Fitting a nanobody to a DjlA domain protein

A protein surface that mixes oily side chains with charged ones is awkward to cover: a binder has to shield the former from water without leaving the latter buried and unpaired. The largely helical site considered here poses that problem. It belongs to a co-chaperone DjlA N-terminal domain-containing protein from Myxococcota.

Target sequence: MVASPATMMDDTLRRQVCRLIAGLVVSDDDLDEHEDAFIERLLTRFQIPSTDRDTIFPIVDRSEAAEAMQALPETIQLEAFDLLIEAAAADGKIAPEEREFLATVAAVVRVDSQALEARLEAAIARR

Starting nanobody: QVQLVESGGGLVQAGGSLRLSCAASGSISSFSAMGWYRQAPGKQRELVAAITYFGSTEYADSVKGRFTISRDNAKNTVYLQMNSLKPGDTAVYYCNLEQLKGKGFYDYWGQGTQVTVSS

All the structures and binding effects described come from a model that predicts structure, and none from an experiment. Residues are numbered sequentially along each chain, without an antibody numbering scheme. Each round edits the parent sequence, the best nanobody so far, in its binding loops, CDR1 to CDR3.

Round 1 makes E98Q and F105Y in CDR3. The starting nanobody has no reliable placement on the target, so neither old residue has assignable contacts. The variant ranks lower and also lacks a settled position.

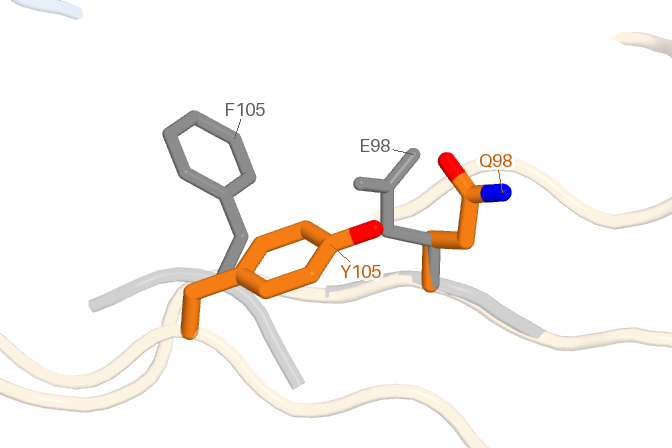
E98Q and F105Y, with the old binder laid onto the new pose, old side chains gray, new ones orange, and no target residue (otherwise blue) near enough to draw. Dashes in these pictures mark polar contacts in a single prediction; a bond that most other predictions lack is treated as absent in the text.

Round 2 tries S30G, S56K and G102D, one edit per loop of the same unplaced parent. Predicted binding is weaker, with no dependable contacts to say why.

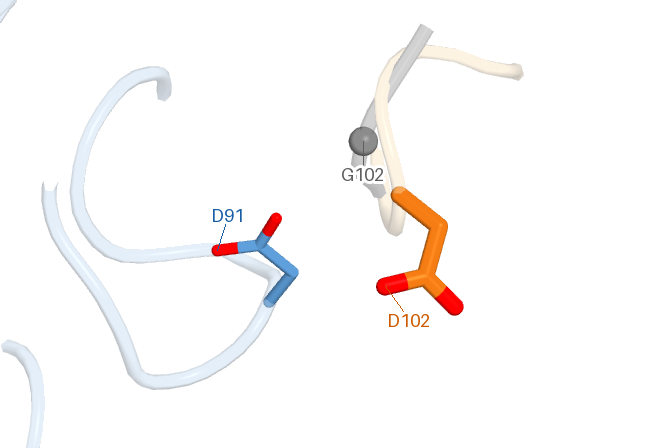
G102D near target D91, with the old binder laid onto the new pose.

Round 3 replaces two hydrophobic residues through F31R and L100Y. This design ranks lower, its placement stays uncertain, and the starting nanobody remains the parent sequence.

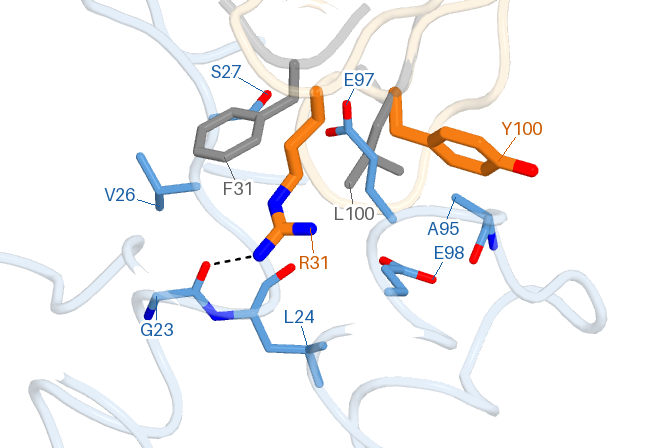
F31R and L100Y near target L24, V26, E97 and E98, with the old binder laid onto the new pose.

Round 4 pairs A33P in CDR1 with E98D in CDR3, again with no established contacts beforehand. Predicted binding is far stronger, and both edits enter the parent sequence. The nanobody now has a defined position: P33 rests against target R45, while D98 packs against R45 and forms salt bridges with both it and target R41. Proline may stiffen its loop, and the shorter acid may hold its charge at a better distance from the arginines.

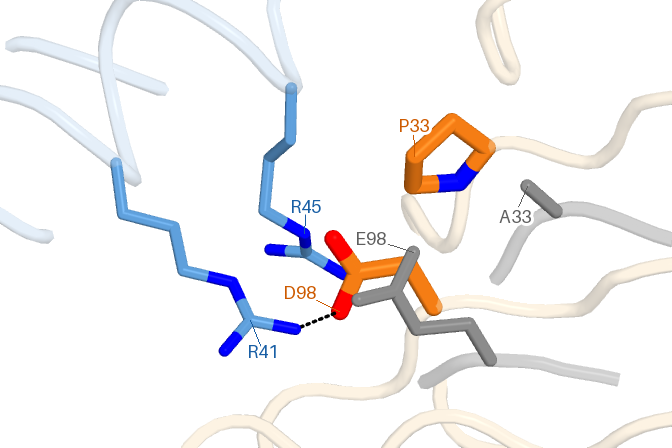
A33P and E98D beside target R41 and R45.

Round 5 makes S32L and D107N. S32 has no consistent partner, whereas D107 forms a salt bridge with target R41. The ranking is essentially unchanged, and neither edit is kept. L32 meets target R45 and F46, and binder T52 and S56 gain hydrogen bonds to target D10. However, N107 loses the bridge, and binder S30, P33 and T52 give up some packing. The gains and losses plausibly cancel.

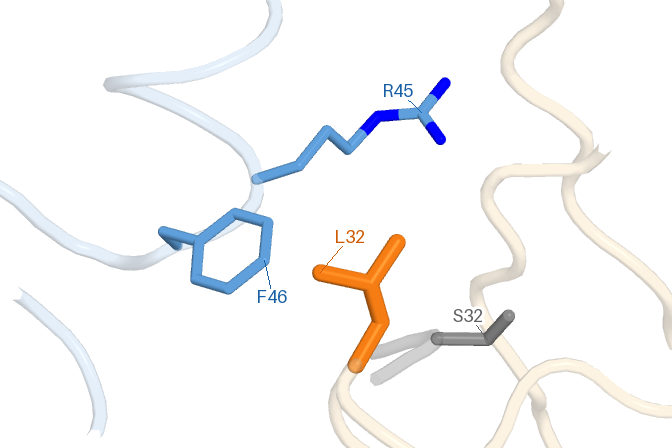
S32L beside target R45 and F46.

Round 6 combines E58N, Q99L and G102Y. E58 lies against target Q47, Q99 makes no lasting contact, and G102 grazes target E86, A87 and A90. The variant ranks far lower and cannot be placed reliably. A tyrosine may not fit where glycine sits, though the other edits could contribute.

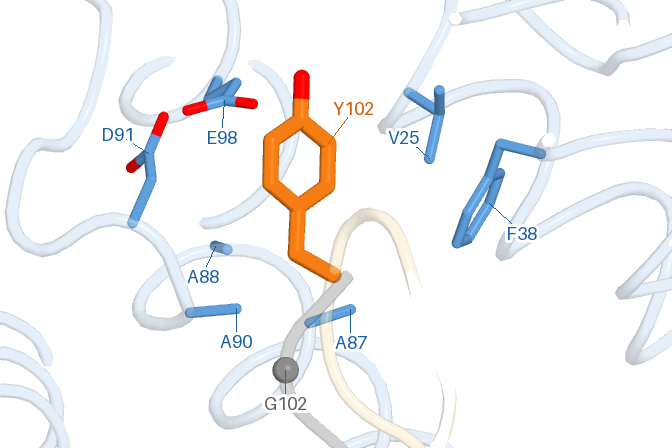
G102Y among target V25, F38, A87, A90 and D91.

Round 7 introduces P33Y and K103Y. P33 touches target R45, while K103 lies along target V25 and A87 and pairs with target D91 and E98. The edits are expected to reduce affinity sharply, and no clear arrangement survives. Lysine offers a greasy stem with a positive tip, a combination tyrosine probably cannot replace.

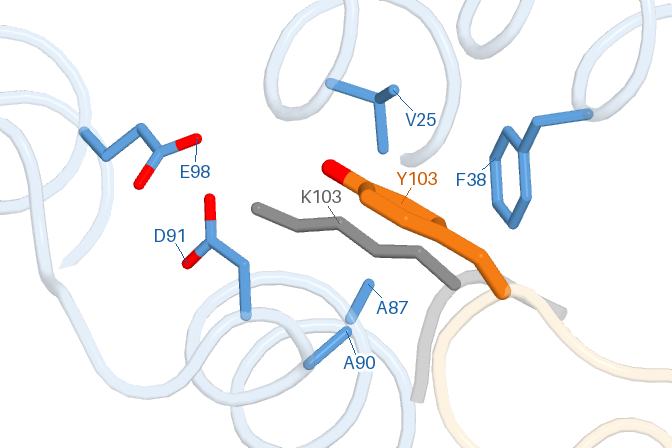
K103Y among target V25, A87, D91 and E98.

Round 8 makes L100F, G102Y and K103R. L100 nestles against target I21, F38 and L83, with G102 and K103 near target A87. Predicted binding is much weaker and the position is uncertain. Arginine keeps the charge, but all three residues grow, so crowding is a reasonable guess.

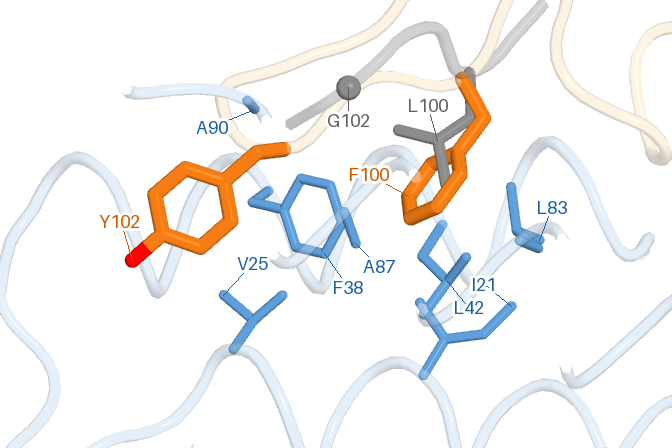
L100F and G102Y near target I21, F38, L83 and A87.

Round 9 brings A50P, S56K and G104I. A50 brushes target Q47, S56 packs against target R14 and hydrogen bonds to Q47, and G104 has no regular partner. The design ranks higher and becomes the parent sequence. P50 still only brushes Q47, and I104 makes no steady contact. K56 keeps the backbone hydrogen bond and packs against R14 and Q47, despite sharing R14's charge, while binder L100 loses target I21. These contacts do not clearly explain the gain, which might come from more constrained loops.

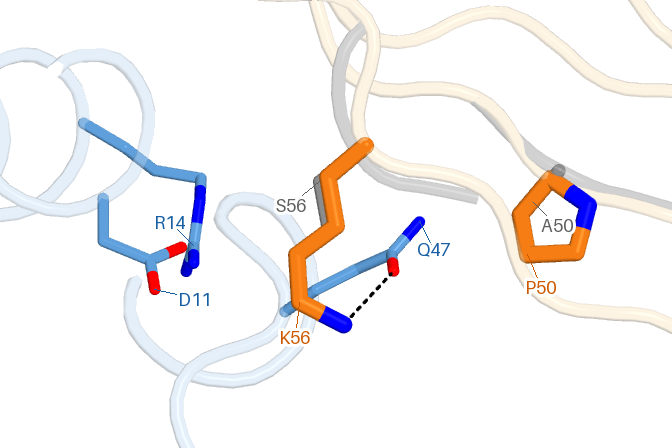
S56K and A50P near target D11, R14 and Q47.

Round 10 tries S30T and P33K, where S30 touches target E79 and P33 touches target R45. It ranks far lower, without a trustworthy placement. Lysine removes proline's rigidity and brings positive charge toward an arginine, either of which could be costly.

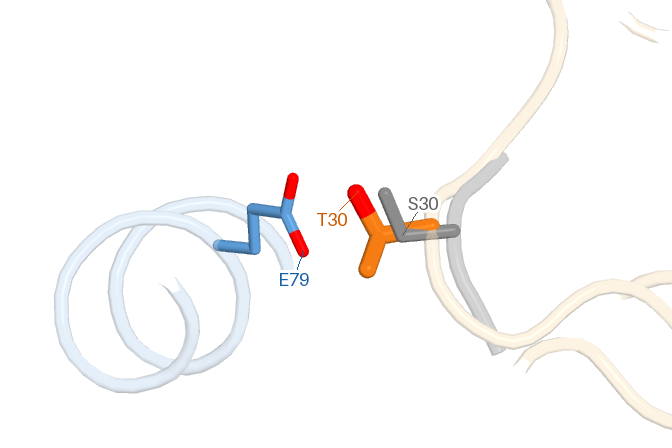
S30T beside target E79.

Round 11 makes F54Y and Y106D. F54 sits among target L13, R14, V17 and F46, and Y106 skims target R41. Predicted binding is far weaker, and the complex becomes ill defined. The mostly oily pocket may resist a hydroxyl, or the new aspartate may disturb CDR3.

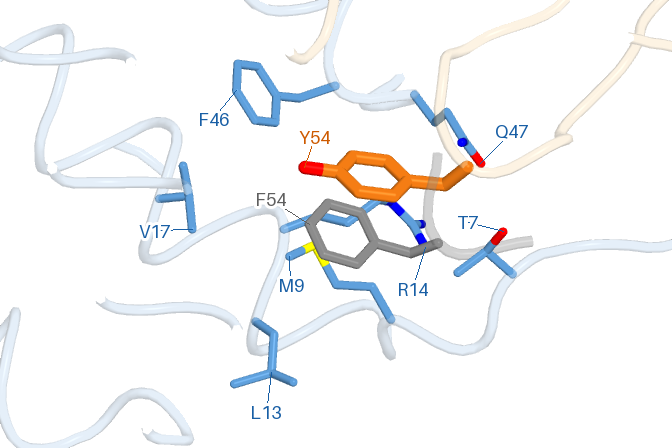
F54Y among target L13, R14, V17 and F46.

Round 12 restores three starting residues through P50A, K56S and D98E. P50 and K56 lie by target Q47, and D98 bridges target R41 and R45. The variant ranks far lower and loses its defined position. It differs from the well-placed round 4 design only by E98 and I104, and the parent sequence accommodates I104. This suggests that the length of the acid at position 98 matters, as well as its charge.

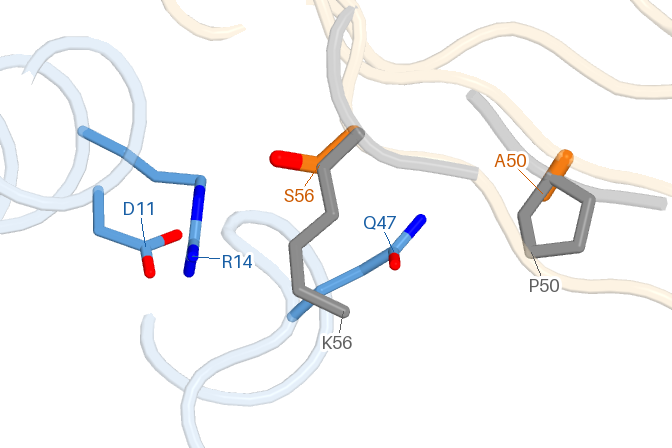
K56S and P50A near target D11, R14 and Q47, overlaid on the parent's pose.

Round 13 combines F54Y, E58R and L100I. F54 occupies its pocket, E58 contacts target Q47, and L100 contacts target F38. Together the edits are expected to reduce affinity greatly, and no credible placement emerges. Suspicion again falls on the hydroxyl, although the charge reversal and altered branching are also candidates.

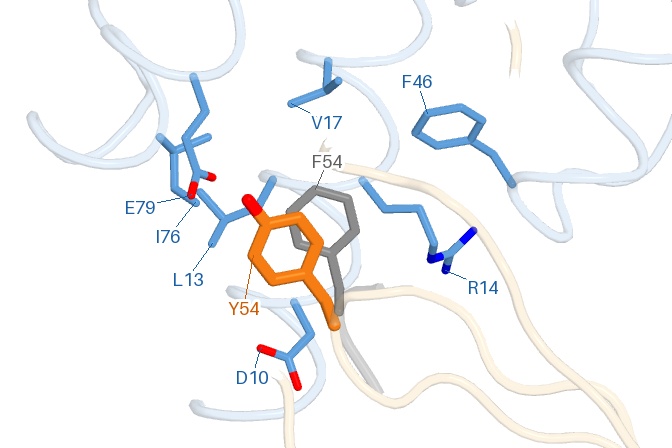
F54Y near target L13, R14, V17 and F46, overlaid on the parent's pose.

Round 14 makes D98F and D107N, replacing two acids that each now pair with target R41 and R45. Predicted binding is much weaker, with no settled geometry. The likely reason is that the arginines lose both of these negative partners.

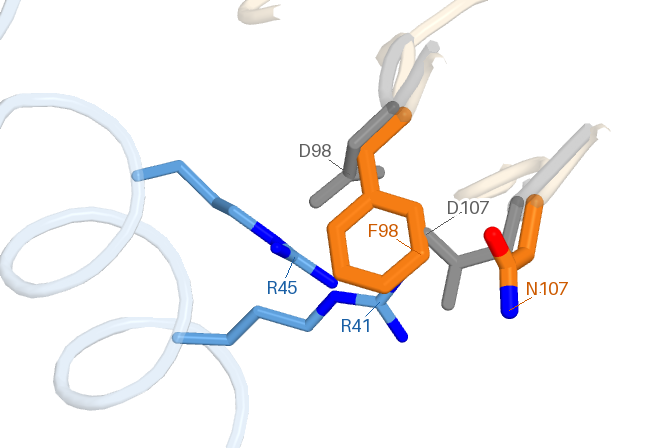
D98F and D107N beside target R41 and R45, overlaid on the parent's pose.

Round 15 tries P33N, P50F and T52Y. P33 meets target R45, P50 lightly touches target Q47, and T52 tucks against target R14, F46 and Q47. The design ranks far lower and has no reliable position. Two large rings may overfill this space, and losing both prolines may loosen the loops.

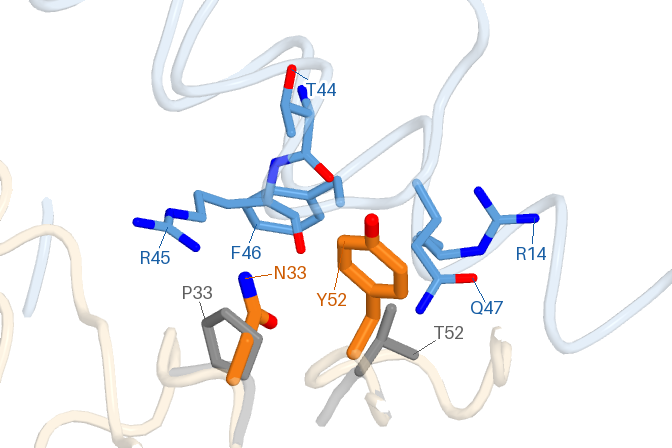
T52Y and P33N near target R14, R45, F46 and Q47, overlaid on the parent's pose.

Round 16 makes S30G, F105S and D107S. S30 touches target E79, F105 covers target F38, R41 and L42, and D107 bridges target R41 and R45. Predicted binding is far weaker, although the nanobody can still be placed. Neither new serine holds a contact, and G30 only grazes target R45 and L83. Binder D98 gains a backbone hydrogen bond to R45 but loses its packing there and its bridge to R41, while binder K103 leaves target A87. Serine seems too small and polar to replace the ring, and it lacks the acid's charge.

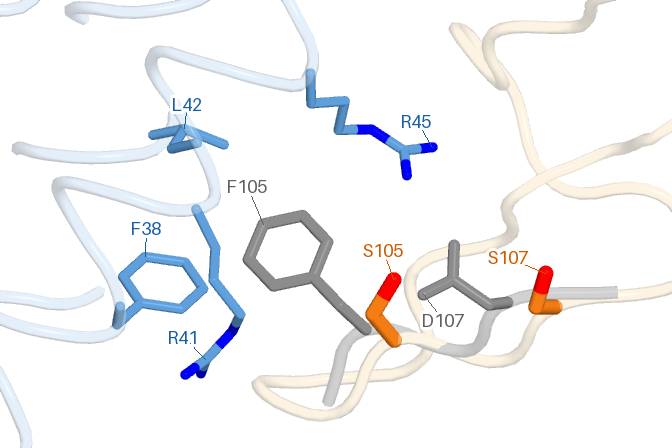
F105S and D107S near target F38, R41, L42 and R45.

Round 17 introduces F31K, K103L and D107Q. F31 sits among target V17, I76, E79, A80 and L83, K103 pairs with target E98, and D107 with target R41 and R45. The variant ranks far lower, its placement unresolved. Putting charge into a mostly hydrophobic patch while removing salt bridges elsewhere probably accounts for this.

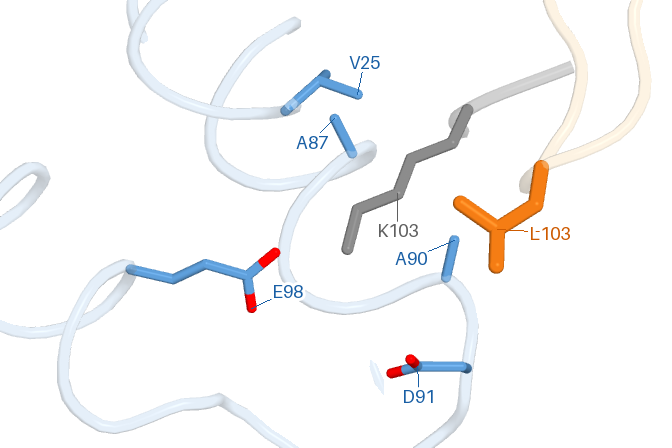
K103L near target V25, A87, D91 and E98, overlaid on the parent's pose.

Round 18 makes F54L and F105I, exchanging the rings that lie against target F46 and F38, respectively. These edits are expected to reduce affinity substantially, and no convincing arrangement remains. Both replacements are hydrophobic, so aromatic size or flatness appears to matter in at least one position.

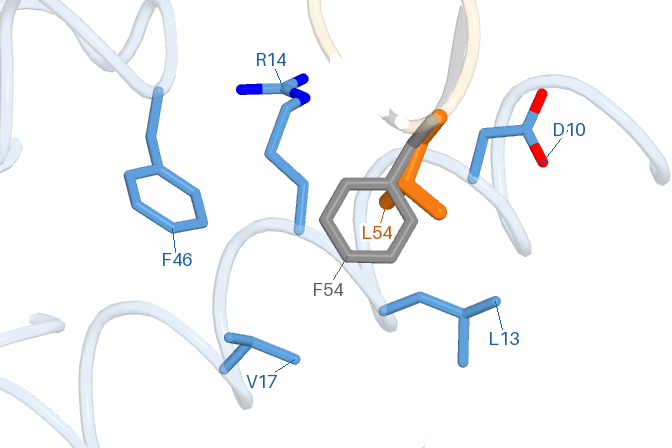
F54L near target L13, R14, V17 and F46, overlaid on the parent's pose.

The best design is the one from round 9, carrying A33P, A50P, S56K, E98D and G104I. It ranks far higher than the start and has a confidently predicted interface.

Final nanobody: QVQLVESGGGLVQAGGSLRLSCAASGSISSFSPMGWYRQAPGKQRELVAPITYFGKTEYADSVKGRFTISRDNAKNTVYLQMNSLKPGDTAVYYCNLDQLKGKIFYDYWGQGTQVTVSS

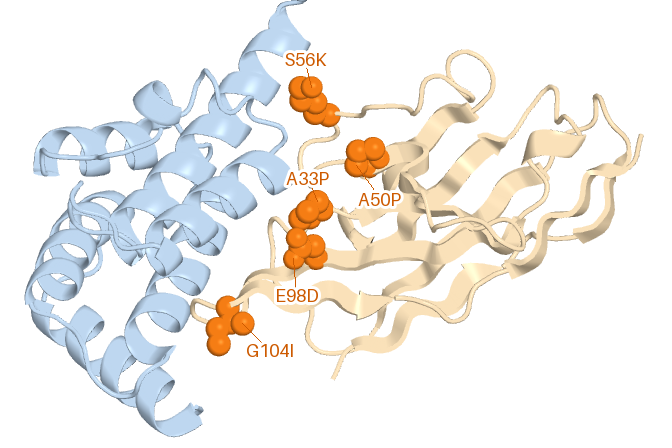
The final complex, with the target pale blue, the binder pale orange and side chains that differ from the start as orange spheres.

The predictions favor a binder that meets target R41 and R45 with aspartates at 98 and 107, with proline at 33 packed alongside. The case is firmer for D98, since one variant loses D107 without a net cost. Phenylalanines at binder positions 31, 54 and 105 cover the hydrophobic patches, helped by L100, while K103 reaches across target V25 and A87 to an acid. In CDR2, T52 and K56 lie against target R14 and Q47, and Y53 hydrogen bonds to target E79.

Because the edits come in groups, these individual preferences are inferences. Taken together, the predictions argue against lengthening the acid at 98, removing both acids, replacing P33, trading the phenylalanines for smaller or more polar residues, or crowding positions 52 and 102 with large rings.